# Fitting a nanobody to a flavin reductase family protein

How does a binder grip a surface where acids, bases and aromatic rings lie side by side? Covering a ring sheds water favorably, but covering a charge is costly unless a polar partner replaces that water. This site, on a flavin reductase family protein from Bacteroidales, poses that problem.

Target: MKQIEPSEFKENIFETIGKEWMLITGGTKECFNMMTASWGGIGWLWNKPVAFIFVRPERYTYEFLKKNRKLSLSFLGKEEEARKIYTLCGSKSGRDLDKVKESGLKPVFTETDGITYEQARMTLECQQLYEGEMRESDFLDPEILKNWYGEKKGNLHKVIVAEIEHIWINE

Starting nanobody: QVQLVETGGGLVQPGGSLRLSCTASGFTVEYYDPTWYRQAPGKQRELVAVIFAMDGNTNYTDSVRGRFTISRDNTKNMVYLQMNSLKPEDTAVYYCNVFGLDSWGQGTQVTVSS

Structure prediction before any mutation:
């Protein structure tokens, strides 16, 4: 893996997150979990390169994010093999099965104790800075609340802002 | 080779129903977000309905919510659209697809007219 600086980051986030998707990994080398996400952002806040991450509180990975500020975002590419992994890690809970074994993910660890996978073309190794929550009263467009949240659709997302400490490229 | 074949369109009176089918080949529907689009004459193609693969949730454009139901059969690699309470405004060519693919079938014409 090769490290790049934020100034060399040249991804179209609408494609890289919205179409390719990513894995969010939380926890430690000894005990970690991951989930698929297709919502998020990359930005500049508090004079730092940051990732904006949205996680429903019922996801098993959120338990790991609460206990350890370190997280990683792993981008597996757009090939069908990656889509298989994303579908499993997004639709199944690590409470119910060993996602690493079932998906064929091969964990690797960065020099700075980041958790990623051999299959990842790019990894954002991050440290959480802020956690907020969406509130029903804060939605200015009530159709968003109706379409994405509630009884059969799930709980309001937690909003996590994390500093991007290292950007790893697999080449 | 990616291929999408839409069927089930036709002429129907207002208030009627149709069920559209889409046969997909060259990719596995289960690993994507299945979608239906429609294009009325002189208009741009618009998203009508989606299934999100990660959680099985569905979403619809406002004009069809409560009237249309998207579904899939992963064992047959097929996507469906049940269209109820049809209105003249629903007249369009209907296409199935998935997010991220740039391959389109010929579509199936739906005409709602008295």
């Amino acid at each position: 893996m090769k490290q790049i600086e934020p100034s060399e980051f040249k991804e179209n986030i609408f494609e890289t997150i919205g179409k390719e998707w990513m894995l969010i990994t939380g926890g430690t080398k000894e005990c970690f979990n991951m989930m698929t996400a297709s919502w998020g952002g990359i930005g500049w806040l508090w004079n730092k390169p940051v990732a904006f991450i949205f996680v429903r509180p019922e996801r098993y990975t959120y338990e790991f994010l609460k206990k350890n500020r370190k997280l990683s975002l792993s981008f597996l590419g757009k090939e069908e093999e990656a889509r298989k992994i994303y579908t499993l890690c997004g639709s199944k809970s690590g409470r119910d099965l060993d996602k690493v074994k079932e998906s064929g993910l091969k964990p690797v660890f960065t020099e700075t104790d980041g958790i990623t996978y051999e299959q990842a073309r790019m990894t954002l190794e991050c440290q959480q800075l802020y956690e907020g929550e969406m509130r029903e009263s804060d939605f200015l467009d009530p159709e968003i609340l109706k379409n994405w949240y509630g009884e059969k659709k799930g709980n309001l997302h937690k909003v996590i802002v994390a500093e991007i400490e290292h950007i790893w490229i697999n080449e | 080779q990616v291929q999408l074949v839409e069927t089930g369109g036709g002429l129907v009176q207002p208030g009627g129903s149709l069920r559209l089918s889409c046969t997909a080949s060259g990719f596995t529907v289960e690993y994507y977000d299945p979608t239906w689009y429609r294009q009325a004459p002189g208009k741009q193609r618009e998203l009508v309905a989606v299934i999100f693969a990660m959680d099985g949730n569905t979403n619809y454009t406002d004009s069809v919510r409560g009237r249309f139901t998207i579904s899939r059969d992963n064992t047959k690699n097929m996507v469906y659209l049940q269209m109820n309470s049809l209105k003249p405004e629903d007249t369009a060519v209907y296409y199935c697809n998935v997010f991220g693919l740039d391959s389109w079938g010929q579509g199936t014409q739906v005409t709602v007219s008295s």

Every structure and binding outcome here is a computer prediction, not a measurement. Numbering is sequential along each chain, with no antibody scheme. Each step mutates the template, the best design so far.

## 1. F27K+Y32W

What does F27K+Y32W do to binding? Predicted binding improves, and this becomes the template. In CDR1, W32 keeps the tyrosine's contact with target R83 and adds K78, while position 27 goes from grazing target E80 to grazing K78. The pose shifts: binder N59 meets target W148, binder L101 engages target E15, and binder M54 loses a backbone hydrogen bond to target S91. The larger ring may suit long basic side chains, but neither mutation is tested alone.

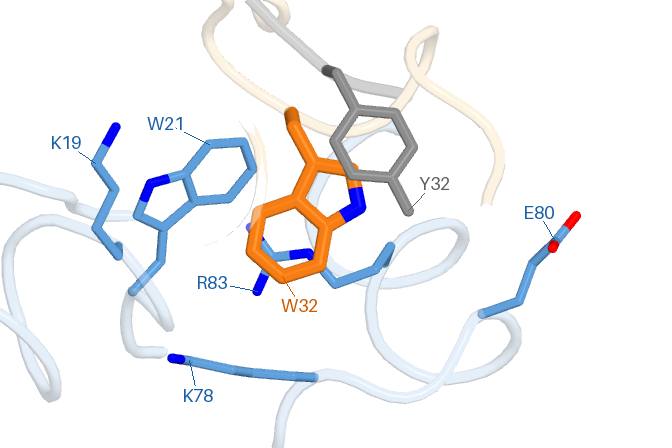
Y32W, old side chain gray and new orange, with target K78, E80 and R83 in blue. These views use one predicted model apiece and draw its polar contacts as dashes; only those that persist from model to model count as bonds in the text.

## 2. G100N

Is G100N an upgrade? No, a predicted downgrade, so the template stays. The CDR3 glycine only brushes target E15, K19 and K78. Asparagine rests against K19 and the bond to target S91 returns, but binder L101 loses target E15, and binder W32 loses target K78. This side chain may displace its neighbors.

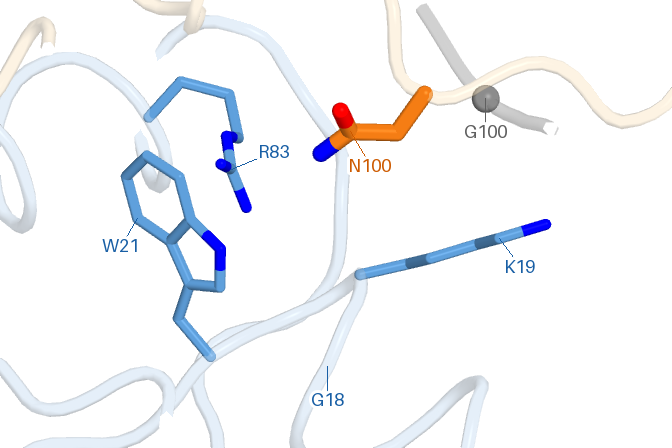
G100N near target K19 and W21, with the old binder overlaid on the new pose.

## 3. Y31D+L101F

How does Y31D+L101F compare with the template? It probably underperforms by far and is dropped. In the template, Y31 in CDR1 lies against target E80, R83, K84 and T87, and L101 in CDR3 against target F14, E15 and K19. The variant has no reliable pose, though aspartate plausibly covers much less of the helix than tyrosine.

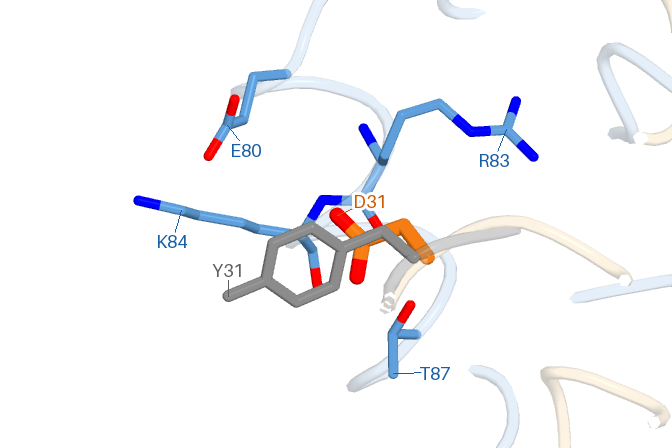
Y31D overlaid on the earlier pose, with target E80, R83, K84 and T87.

## 4. Y31W+D33V

What happens to binding with Y31W+D33V? It is predicted to fall sharply, and the template stands. The variant cannot be placed confidently. Tryptophan may be too bulky beside target R83 and K84, or valine may poorly replace binder D33 against target W21.

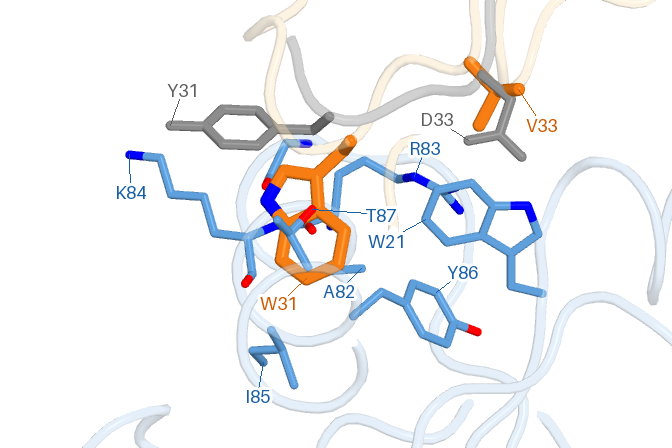
Y31W+D33V on the earlier pose, with target W21, R83 and K84.

## 5. L101F

Is L101F alone an upgrade? Yes, a predicted upgrade, and it is carried forward. F101 keeps contact with target F14 and K19 and its backbone hydrogen bond to E15, but stops packing against that acid. Binder D62 gains a hydrogen bond to target N147. A ring may suit the aromatic F14 better, and the result points to Y31D as the problem in step 3.

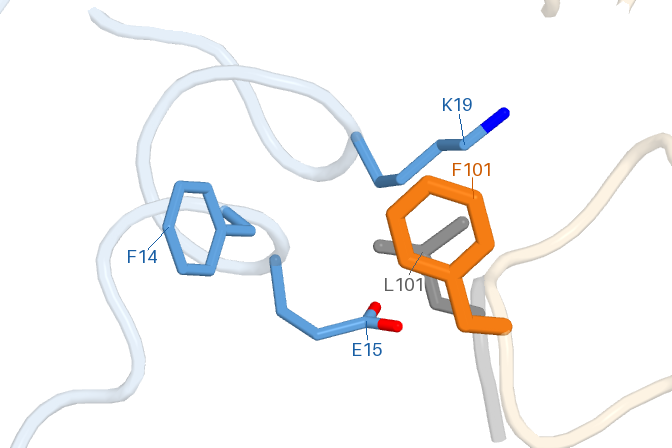
L101F with target F14, E15 and K19.

## 6. Y31H+D33K

How does Y31H+D33K fare against the template? It probably does far worse and is discarded. No dependable pose shows why. Histidine offers the target helix less surface than tyrosine, while lysine reverses the binder's charge beside target W21.

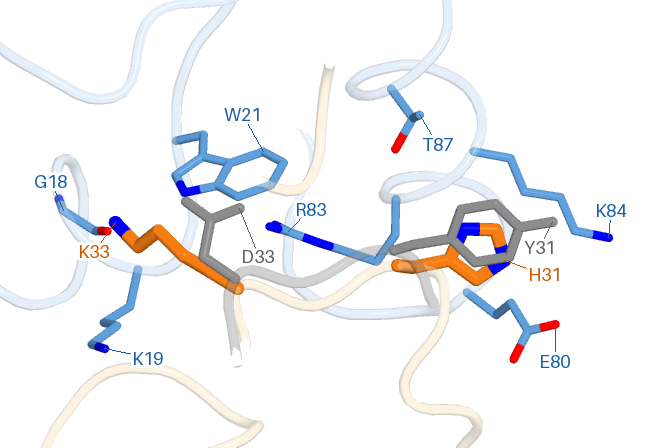
Y31H+D33K on the earlier pose, with target K19, W21 and R83.

## 7. W32D+F52R

What is the consequence of W32D+F52R? Predicted binding is greatly reduced, so neither is kept. The template sets W32 against target K78 and R83, and F52 in CDR2 against target W148. Swapping both rings for charges plausibly removes that packing, though the new pose is uncertain.

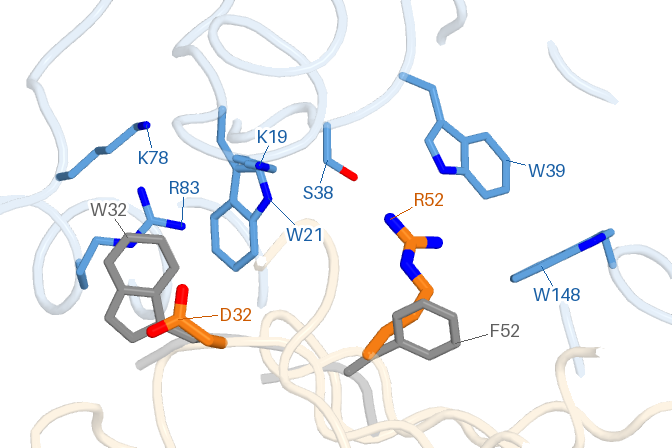
W32D+F52R with target W39, K78, R83 and W148.

## 8. F52M+G100S

Is F52M+G100S an upgrade? Yes, by prediction, and it becomes the template. The flexible M52 touches target W39 as well as W148, and S100 hydrogen-bonds to target E15, which glycine only brushed. Binder K27 now bonds to the backbone of target K78, binder N59 meets target N147, and binder R65 forms a salt bridge with target E143. Binder D62 loses its bond to N147. Either mutation, or both, could explain the gain.

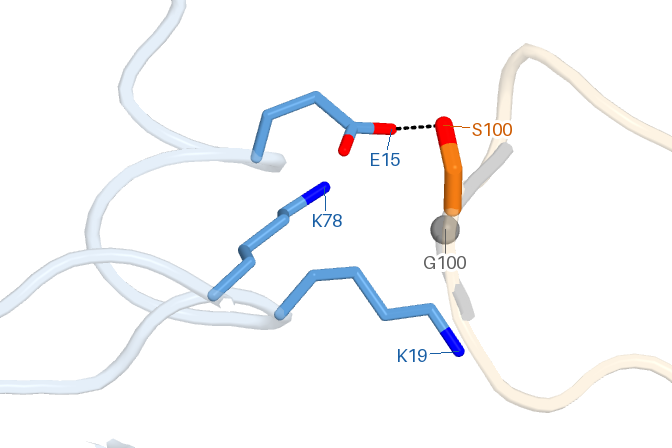
G100S with target E15, K19 and K78.

## 9. S100T

How does S100T measure up? It probably matches the template, which keeps serine. Both hydroxyl side chains hydrogen-bond to target E15, so the extra methyl seems tolerated. Binder R65 loses its salt bridge to target E143 without evident net cost.

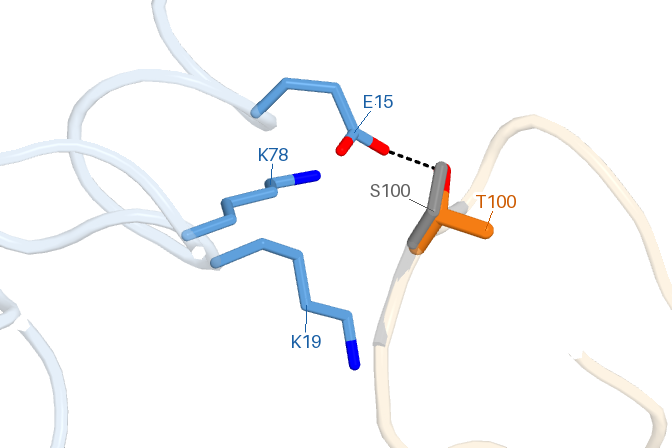
S100T with target E15, K19 and K78.

## 10. V98R+F99S

What does V98R+F99S do to binding? Computed binding drops steeply, and the template stays. These CDR3 positions use their backbones to hydrogen-bond to target K19 and K78, respectively. Their hydrophobic side chains may hold the loop in shape, but the variant gives no trustworthy pose to check.

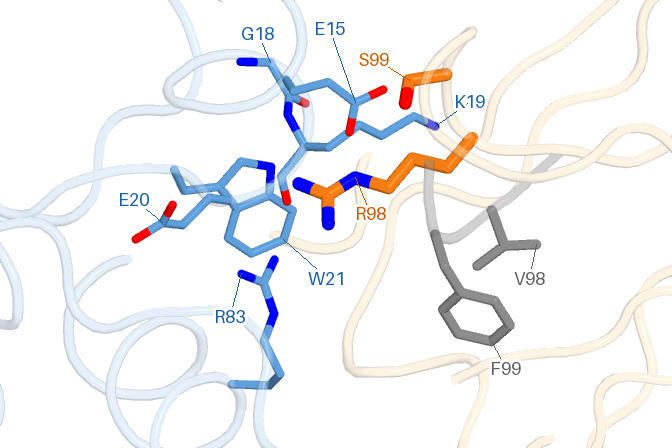
V98R+F99S on the earlier pose, with target E15, K19 and W21.

## 11. F101R

Is F101R an upgrade? No, a modelled downgrade, so F101 remains. Arginine keeps the contacts with target F14, E15 and K19 and adds a hydrogen bond to the F14 backbone, while binder K27 loses its bond to target K78. The contacts do not clearly explain the result; partly burying a charge may be costly.

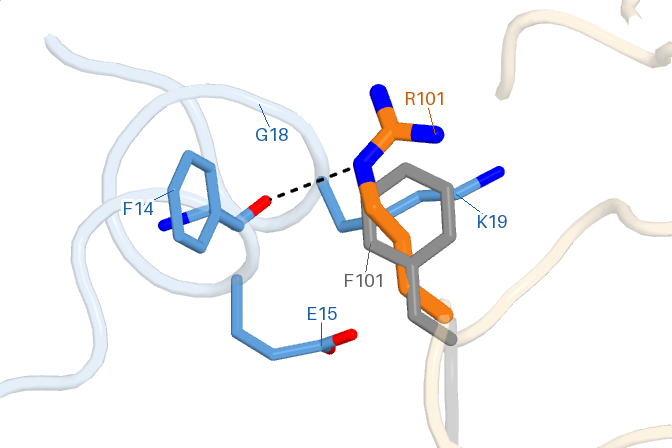
F101R with target F14, E15 and K19.

## 12. A53T+M54Q

How does A53T+M54Q compare? It probably falls far short of the template and is set aside. In CDR2, A53 skims target W21, and M54 rests on target T36 and G90. With the new pose unresolved, crowding by threonine and loss of methionine's nonpolar packing are both possible.

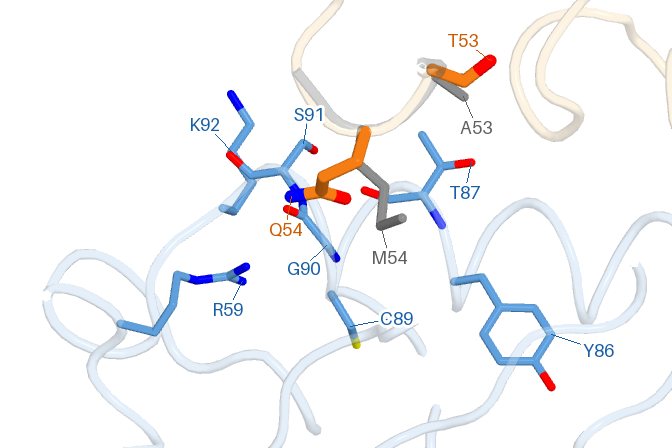
A53T+M54Q on the earlier pose, with target T87, G90 and S91.

## 13. D102E

What is the effect of D102E? Predicted binding is essentially unaltered, and D102 stays. In CDR3, E102 adds packing and a backbone hydrogen bond to target E15, yet still places acid beside acid. That repulsion may offset the new contacts.

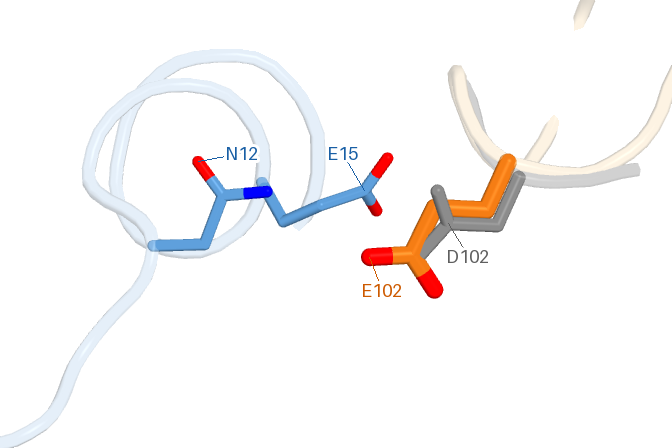
D102E with target N12 and E15.

## 14. K27D+D102G

Is K27D+D102G an upgrade? No, a large predicted downgrade, and it is dropped. No reliable pose emerges. Aspartate cannot donate lysine's hydrogen bond to the backbone of target K78. Glycine removes an acid near target E15 but may loosen CDR3.

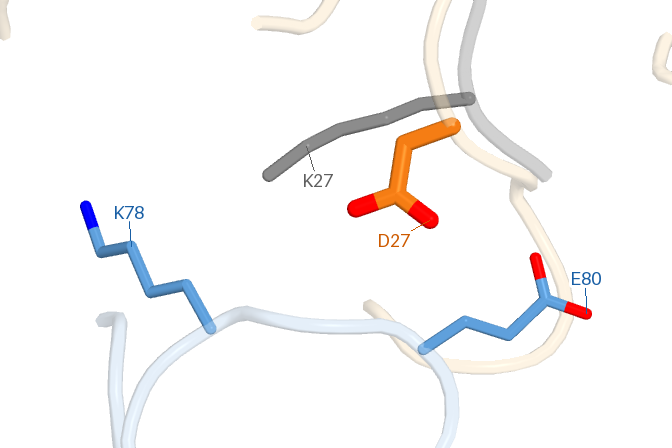
K27D on the earlier pose, with target K78 and E80.

## 15. K27Y+W32Q

How does K27Y+W32Q fare? It probably underperforms badly, leaving the template unchanged. Binder K27 and W32 both engage target K78, and W32 also covers target R83. Replacing both may release CDR1, although the variant's placement is uncertain.

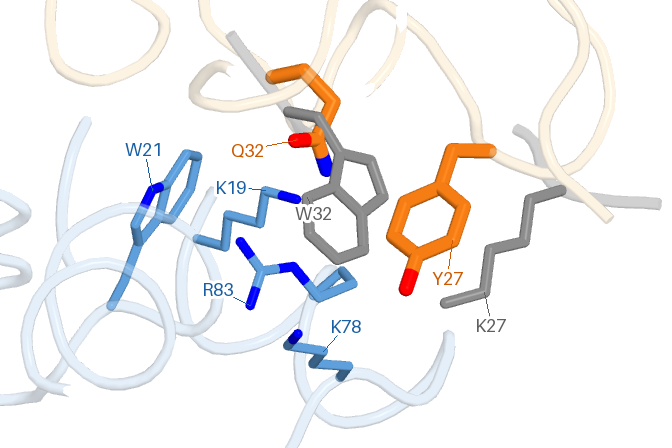
K27Y+W32Q with target K78 and R83.

## 16. D33Y+N97E

What happens to binding with D33Y+N97E? It is expected to weaken greatly, so neither is kept. Binder D33 lies against target W21, and N97 in CDR3 hydrogen-bonds to target K19. Glutamate could in principle pair with that lysine, but no convincing pose appears; either larger side chain may not fit.

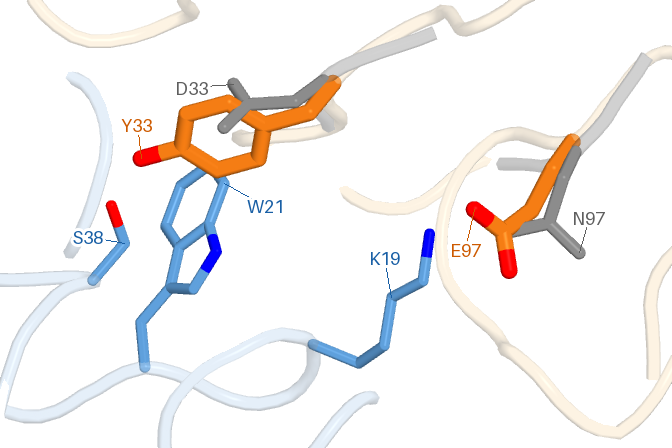
D33Y+N97E on the earlier pose, with target K19, W21 and S38.

## 17. N97W+S100Q

Is N97W+S100Q an upgrade? No, a steep predicted downgrade, and the template stands. Binder N97 and S100 hydrogen-bond to target K19 and E15, respectively. Bulkier replacements may disrupt that close polar fit, though there is no dependable pose to confirm it.

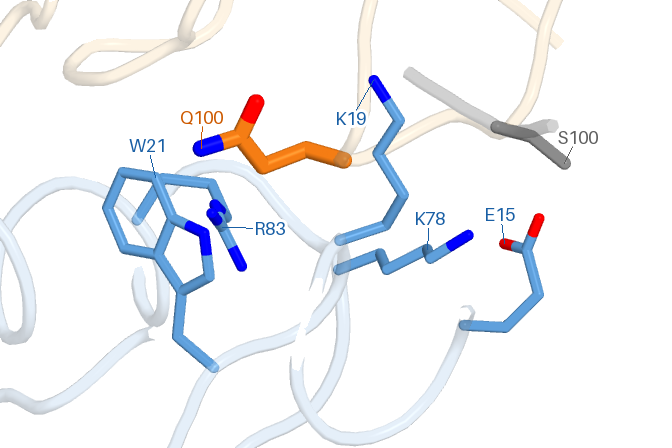
S100Q on the earlier pose, with target E15, K19 and K78.

## What does this target want from a binder?

The best design carries F27K+Y32W+F52M+G100S+L101F and is predicted to bind far better than the start, with a confidently modelled interface.

Final sequence: QVQLVETGGGLVQPGGSLRLSCTASGKTVEYWDPTWYRQAPGKQRELVAVIMAMDGNTNYTDSVRGRFTISRDNTKNMVYLQMNSLKPEDTAVYYCNVFSFDSWGQGTQVTVSS

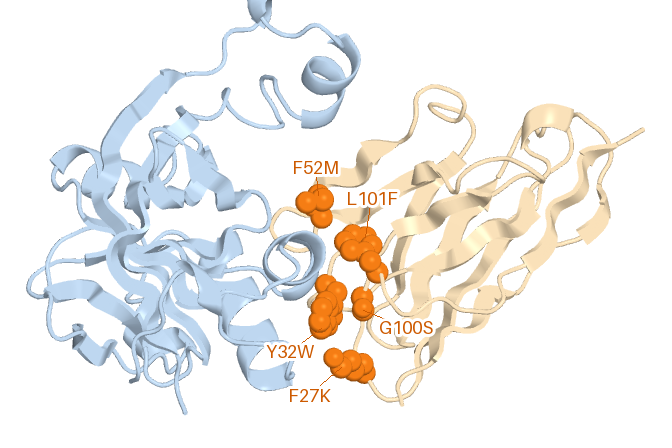
The final complex, target pale blue and binder pale orange, with side chains changed from the start as orange spheres.

The predictions favor broad rings over the target's long charged side chains: binder Y31 on target R83, K84 and T87, binder W32 on target K78 and R83, and binder F101 on target F14, E15 and K19. Position 101 has the clearest evidence, with phenylalanine beating both leucine and arginine.

In CDR2, the favored design has flexible nonpolar side chains, with M52 against target W39 and W148, and M54 against target T36 and G90. Compact polar residues serve in CDR3: N97 for target K19, and serine or threonine at 100 for target E15. Binder K27 bonds to the target's K78 backbone, binder D33 sits against target W21, and framework D62 and R65 pair with target K146 and E143.

The predictions disfavor aspartate at binder position 31, asparagine at 100 and arginine at 101. They also caution against removing the ring at 32, replacing D33, enlarging N97, or making positions 53, 54, 98 and 99 polar, though those warnings rest on paired mutations. An added hydrogen bond does not by itself ensure better predicted binding.